Engineer: The surface in question is a patch of helices, strands and loops on acyl-coenzyme A thioesterase THEM4 from Fibrobacterota, and the binder is a nanobody.

The target sequence: MRPLMHEPYPAGDLQLDRPAFIPKDSGNSPLELNRRRLRDIYHSGCLFNCHIPWLNFHFDDSGILHGVFTCNESGQGYDNMVHGGVIAAIIDASMAQCLMGHGIVGYTTDLSIKYRKPVLIDTKTELKTSIEEVNIGVLYSMKCEILQSRKLVAHATGRFYKTK

The starting nanobody, numbered sequentially along its chain: QVQLVESGGGLVQAGDSLRLSCAASGLTSNNYRMGWFRQAPGREREFVASIFLPTDTTYGTDSVKGRFAISRDNAKNTMYLQMNSLKPEDTAVYYCAATRLGNTLRDAEYWGQGTQVTVSS

Analyst: All structures and binding changes here are computed, not measured. The starting nanobody, our first parent sequence, has no reliable placement on the target.

Engineer: Does p.Leu101Phe, in CDR3, push affinity up or down?

Analyst: Down, by prediction, so the parent sequence stays. Neither version docks convincingly, so contacts cannot explain why.

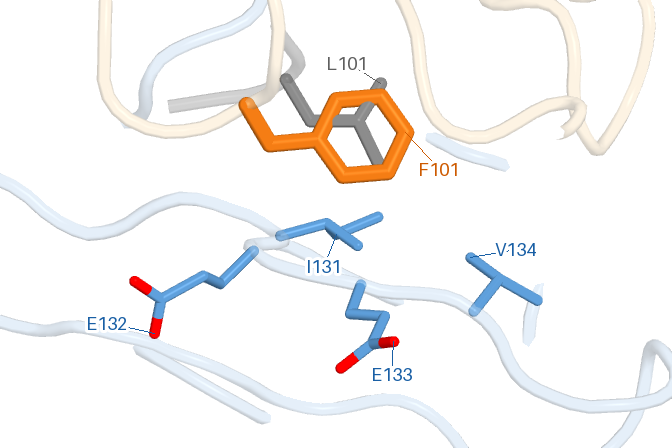
p.Leu101Phe near target Ile131 to Val134, with the old side chain gray, the new one orange and target residues blue. Only one of the repeated predictions is pictured each time, with dashes for its possible hydrogen bonds; the text follows the consensus of the predictions, so the two can differ.

Engineer: Explain briefly how p.Thr104Tyr, in CDR3, changes binding.

Analyst: It leaves predicted binding about as is. The tyrosine rests against target Asp60 and Ile64 without clear benefit and is not kept.

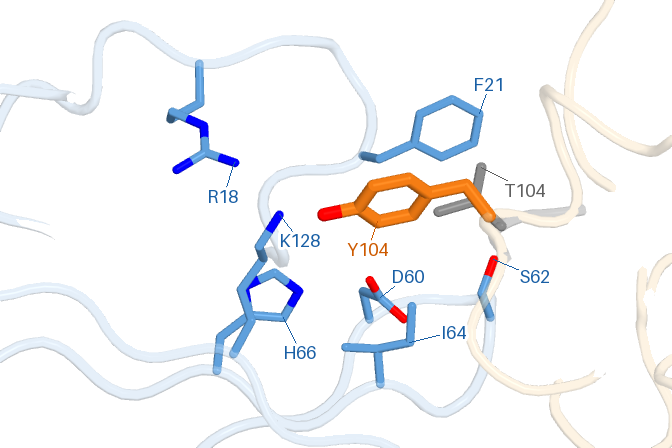
p.Thr104Tyr near target Asp60, Ser62 and Ile64.

Engineer: Should p.Thr99Gly/p.Leu101Ile/p.Glu109Gln, all in CDR3, go into affinity maturation?

Analyst: Yes; predicted binding improves, and this becomes the parent sequence. The nanobody now has a defined placement, with its Ile101 against target Ile131, Glu132 and Glu133. Its Gly99 and Gln109 make no consistent contact, but this step cannot apportion credit.

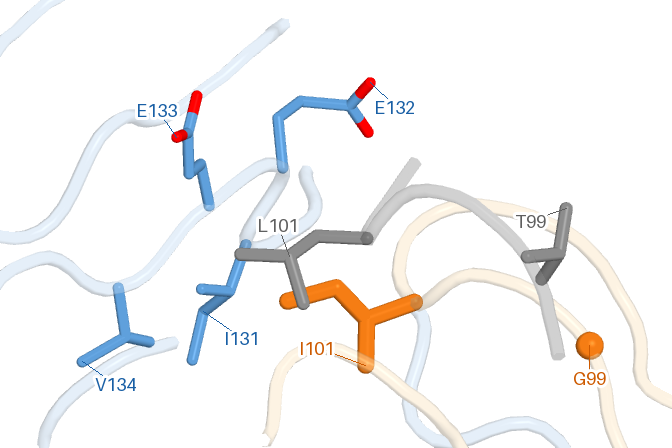
p.Leu101Ile and p.Thr99Gly with target Ile131 to Val134.

Engineer: I'd welcome your opinion on which way p.Asn31Phe/p.Gly102Ser/p.Leu105Gly moves affinity.

Analyst: Far down in the prediction, with no dependable docking. In the parent sequence, CDR1's Asn31 touches target Glu133 and hydrogen-bonds to the target's Val134 backbone. Binder Gly102 pairs backbones with target Ile131, and binder Leu105 grazes target Ser62. Disturbing any of these could be responsible.

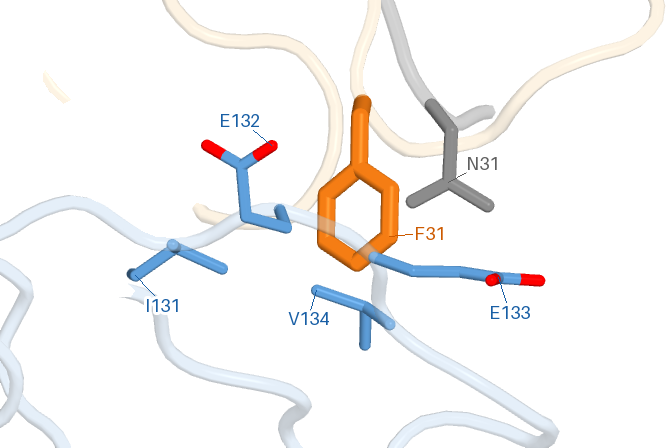
p.Asn31Phe overlaid on the earlier pose, near target Glu133 and Val134.

Engineer: How does p.Arg33Ile, in CDR1, change binding?

Analyst: It greatly boosts predicted binding and joins the parent sequence. Arginine hydrogen-bonds to the backbone of target Ser62, whereas isoleucine nestles against that residue, and the nanobody shifts. New hydrogen bonds link binder Ser50 to the target's Asp61 backbone, binder Thr55 to target His102, and the binder's Leu105 backbone to target Ser62. Binder Lys65 leaves target Pro23. The shorter side chain plausibly allows closer seating.

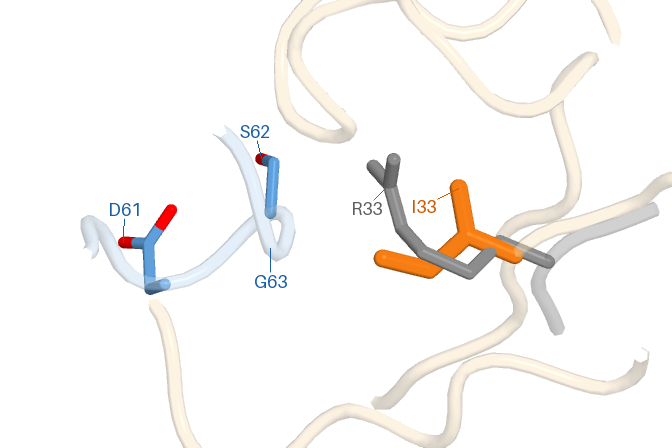
p.Arg33Ile beside target Asp61, Ser62 and Gly63.

Engineer: Should p.Gly102Leu go forward?

Analyst: No; it severely undermines predicted binding, and the placement becomes uncertain. Glycine has no side chain, and adding one probably obstructs the backbone hydrogen bond to target Ile131.

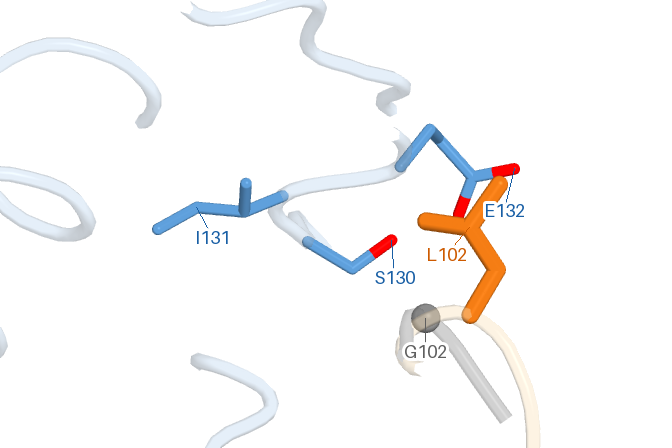
p.Gly102Leu overlaid on the earlier pose, near target Ser130 to Glu132.

Engineer: Does p.Asn103Phe, in CDR3, raise or lower affinity?

Analyst: It lowers modelled affinity. Both residues only brush target Ser62 and Ile64, so the contacts leave this unexplained.

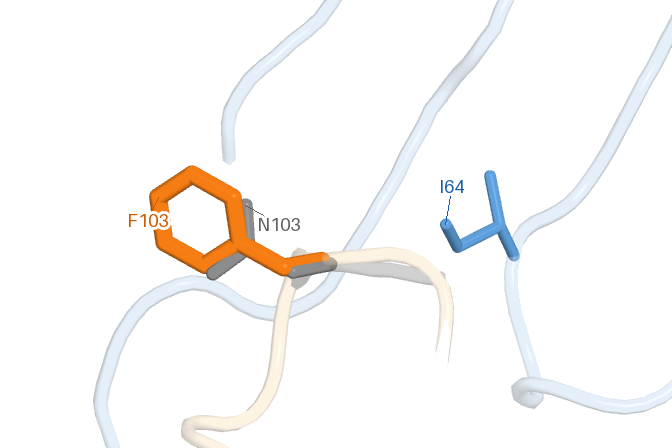
p.Asn103Phe near target Ile64.

Engineer: What does p.Leu105Asn do?

Analyst: It sharply erodes predicted binding, leaving no trustworthy pose. Leucine bonds to target Ser62 through its backbone, which asparagine could also do, so its hydrophobic side chain may instead support CDR3's shape.

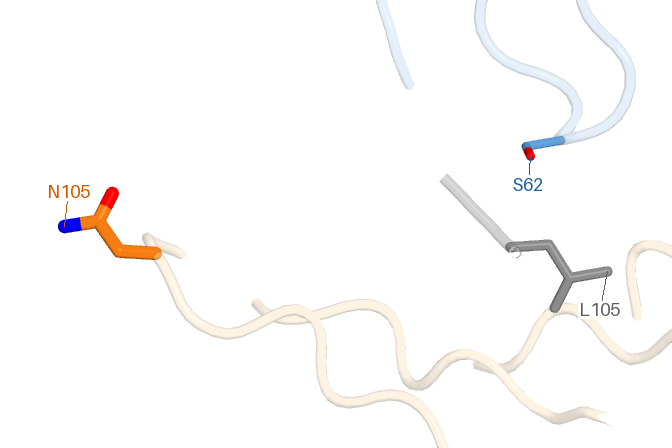
p.Leu105Asn overlaid on the earlier pose, near target Ser62.

Engineer: Does p.Thr57Ile, in CDR2, belong in the maturation round?

Analyst: Optional; predicted binding seems unaffected, and the parent sequence keeps threonine. Both residues lie against target Leu31 and His102. Binder positions 55 and 57 lose their hydrogen bonds to that histidine, perhaps offset by extra hydrophobic contact.

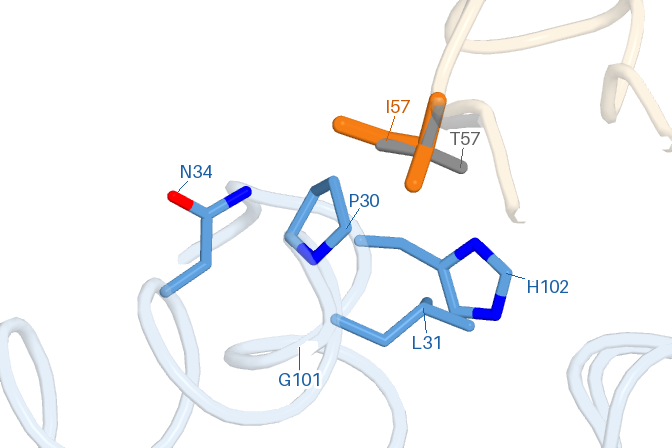
p.Thr57Ile near target Leu31, Asn34 and His102.

Engineer: Is affinity up or down with p.Thr58Asp/p.Tyr59Leu/p.Leu105Gln?

Analyst: Far down, as computed, with no settled placement. In the parent's CDR2, Thr58 skims target Pro30, while Tyr59 spreads over target Asp25, Ser29, Asp60 and Asp61. Losing the ring, adding charge near these aspartates or replacing binder Leu105 could each hurt.

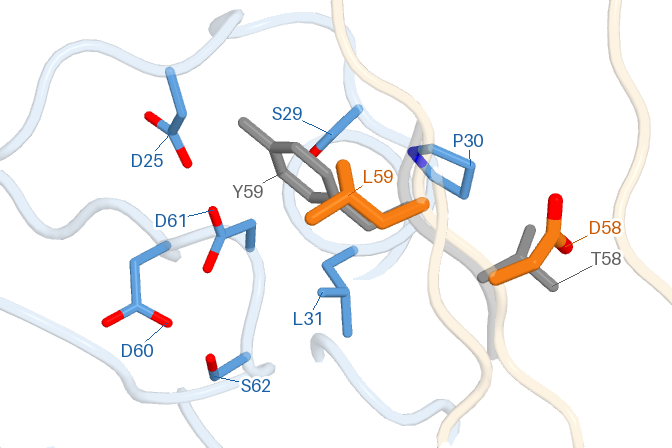
p.Tyr59Leu and p.Thr58Asp overlaid on the earlier pose, near target Asp25, Pro30 and Asp60.

Engineer: Explain how p.Ile33Glu affects binding.

Analyst: It weakens predicted binding greatly, and docking becomes unreliable. A carboxylate replaces the nonpolar contact with target Ser62, and neighbouring target Asp61 may repel it.

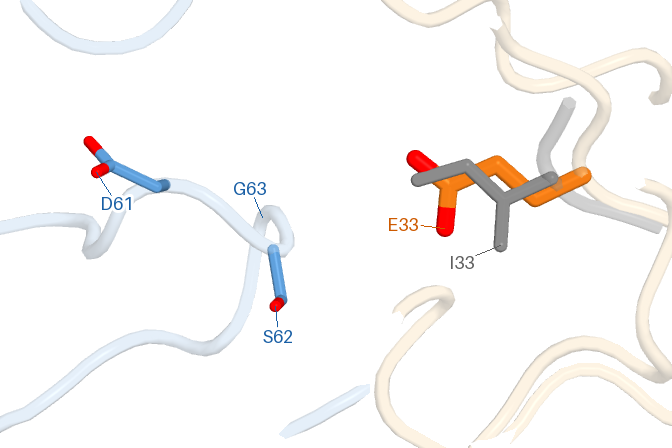
p.Ile33Glu beside target Asp61, Ser62 and Gly63.

Engineer: Should p.Ile101Leu be included?

Analyst: No; expected binding drops steeply. Leucine still meets target Ile131 and Glu132 but misses Glu133. Binder Thr55 also loses its bond to target His102, and binder Thr57 its contact with target Leu31. This reversal isolates the value of isoleucine, whose branch near the backbone may suit the strand.

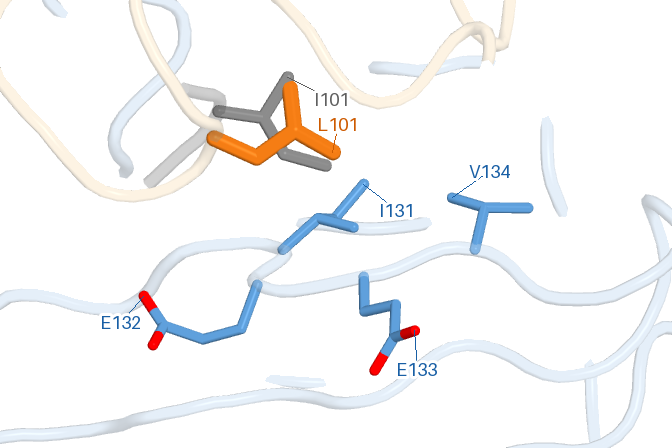
p.Ile101Leu near target Ile131 to Val134.

Engineer: Which way does p.Asn103Lys push affinity?

Analyst: Neither direction, the prediction suggests, so asparagine stays. Like asparagine, lysine hardly reaches target Ser62 and Ile64, and its charge may remain in solvent.

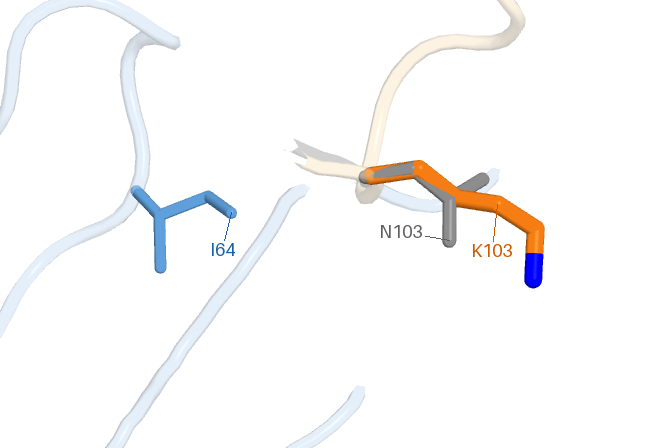
p.Asn103Lys near target Ile64.

Engineer: How does p.Tyr59Ile/p.Gly102Ala/p.Thr104Ile alter binding?

Analyst: It badly erodes modelled binding, and no clear pose remains. Binder Thr104 only grazes target Ser62 and Ile64, so the lost tyrosine ring or crowding beside target Ile131 seems likelier to matter, though this step cannot separate them.

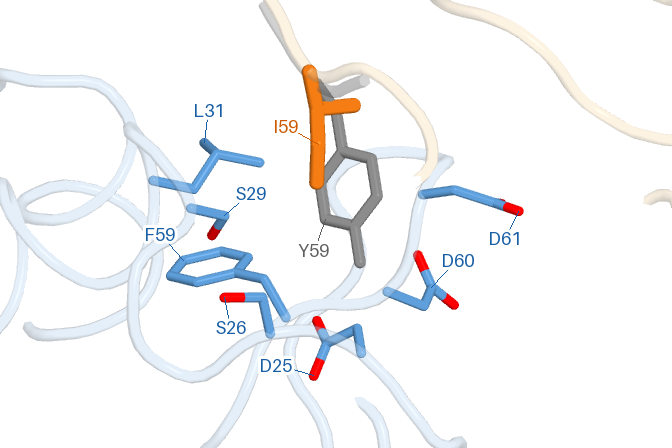
p.Tyr59Ile overlaid on the earlier pose, near target Asp25, Ser29, Asp60 and Asp61.

Engineer: Should p.Phe52His/p.Thr57Ser/p.Ile101Leu enter the maturation round?

Analyst: No; predicted binding is far weaker, without a credible placement. In the parent's CDR2, Phe52 spans target His102 and Ile131, and Thr57 meets target Leu31 and His102. The leucine substitution is very costly alone, so the others' share is unclear.

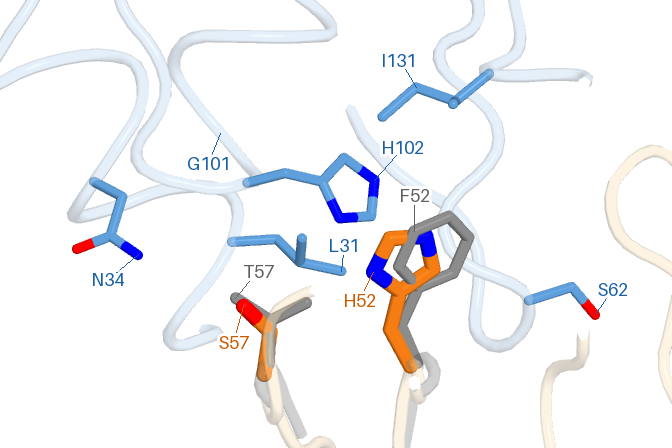
p.Thr57Ser and p.Phe52His overlaid on the earlier pose, near target Leu31, His102 and Ile131.

Engineer: What is your opinion of p.Asn31Leu/p.Thr57Asp/p.Thr58Val: up or down?

Analyst: Far down in predicted affinity, with docking unresolved. Leucine lacks asparagine's amide for bonding to target Val134, and aspartate would put charge beside hydrophobic target Leu31. Valine replaces a threonine in faint contact with target Pro30. No single cause is isolated.

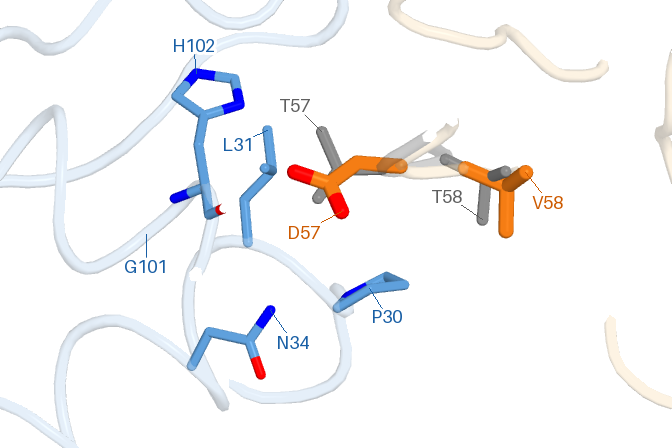
p.Thr57Asp and p.Thr58Val near target Pro30, Leu31 and His102.

Engineer: Describe briefly what p.Phe52Asn does to binding.

Analyst: It reduces predicted binding. Asparagine keeps contact with target His102 but not Ile131, and binder Thr55 leaves target Ile104. A large nonpolar ring seems better at bridging helix and strand.

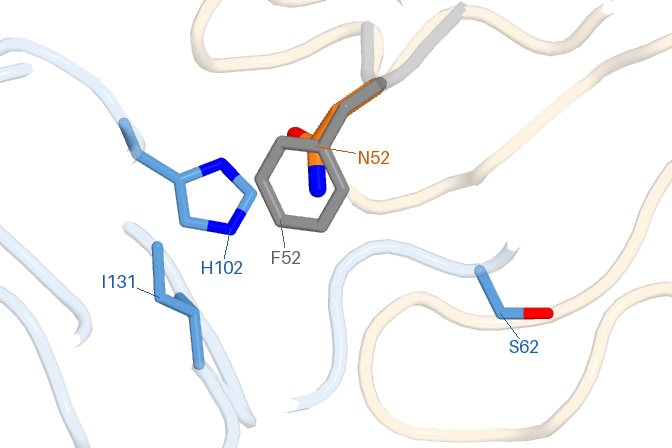
p.Phe52Asn near target Ser62, His102 and Ile131.

Engineer: Should p.Ile101Met be adopted?

Analyst: No; it strongly undermines computed binding. Methionine touches target Ile131 and Glu133 but loses Glu132, and binder Thr55 no longer bonds to target His102. As with leucine, hydrophobicity without isoleucine's shape appears insufficient.

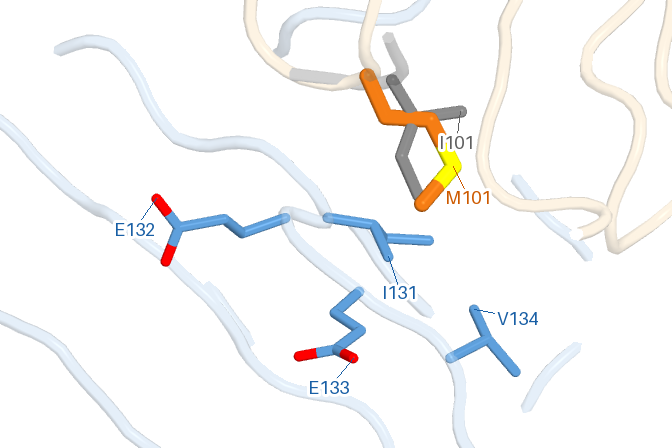
p.Ile101Met near target Ile131 to Val134.

Engineer: Which design comes out best overall?

Analyst: The one carrying p.Arg33Ile/p.Thr99Gly/p.Leu101Ile/p.Glu109Gln, which has a confidently modelled interface and is predicted to bind far better than the start.

Its sequence: QVQLVESGGGLVQAGDSLRLSCAASGLTSNNYIMGWFRQAPGREREFVASIFLPTDTTYGTDSVKGRFAISRDNAKNTMYLQMNSLKPEDTAVYYCAAGRIGNTLRDAQYWGQGTQVTVSS

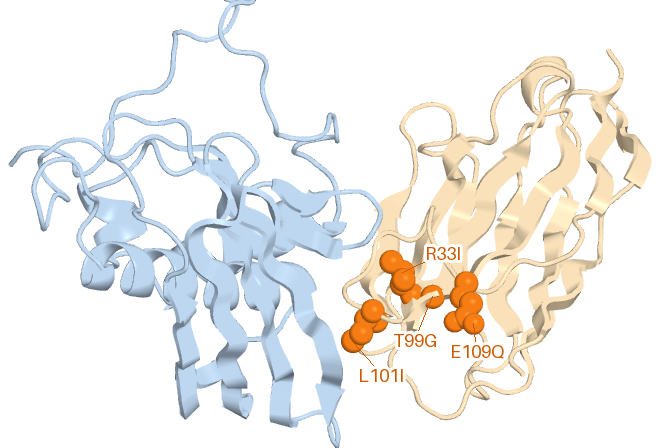
The whole final complex, with the target pale blue, the binder pale orange and side chains that differ from the start as orange spheres.

Engineer: What does this target want from a binder?

Analyst: Along the target strand at Ile131 to Glu133, the predictions favor binder Ile101 for its shape and Gly102 for backbone pairing. Beside target Ser62 they favor compact, uncharged Ile33, with Leu105 retained in CDR3.

They also favor the binder's aromatic Phe52 between target His102 and Ile131. Binder Tyr59 on the aspartate-rich patch and binder Asn31 at target Val134 look worth keeping, though neither is changed alone. The binder's Ser50 and Thr55 supply modelled hydrogen bonds, while its position 57 accepts threonine or isoleucine and 103 accepts asparagine or lysine.

In the binder, the predictions argue against arginine or glutamate at 33, leucine, methionine or phenylalanine at 101, bulk at 102, phenylalanine at 103, and a small polar residue such as asparagine at 52 or 105.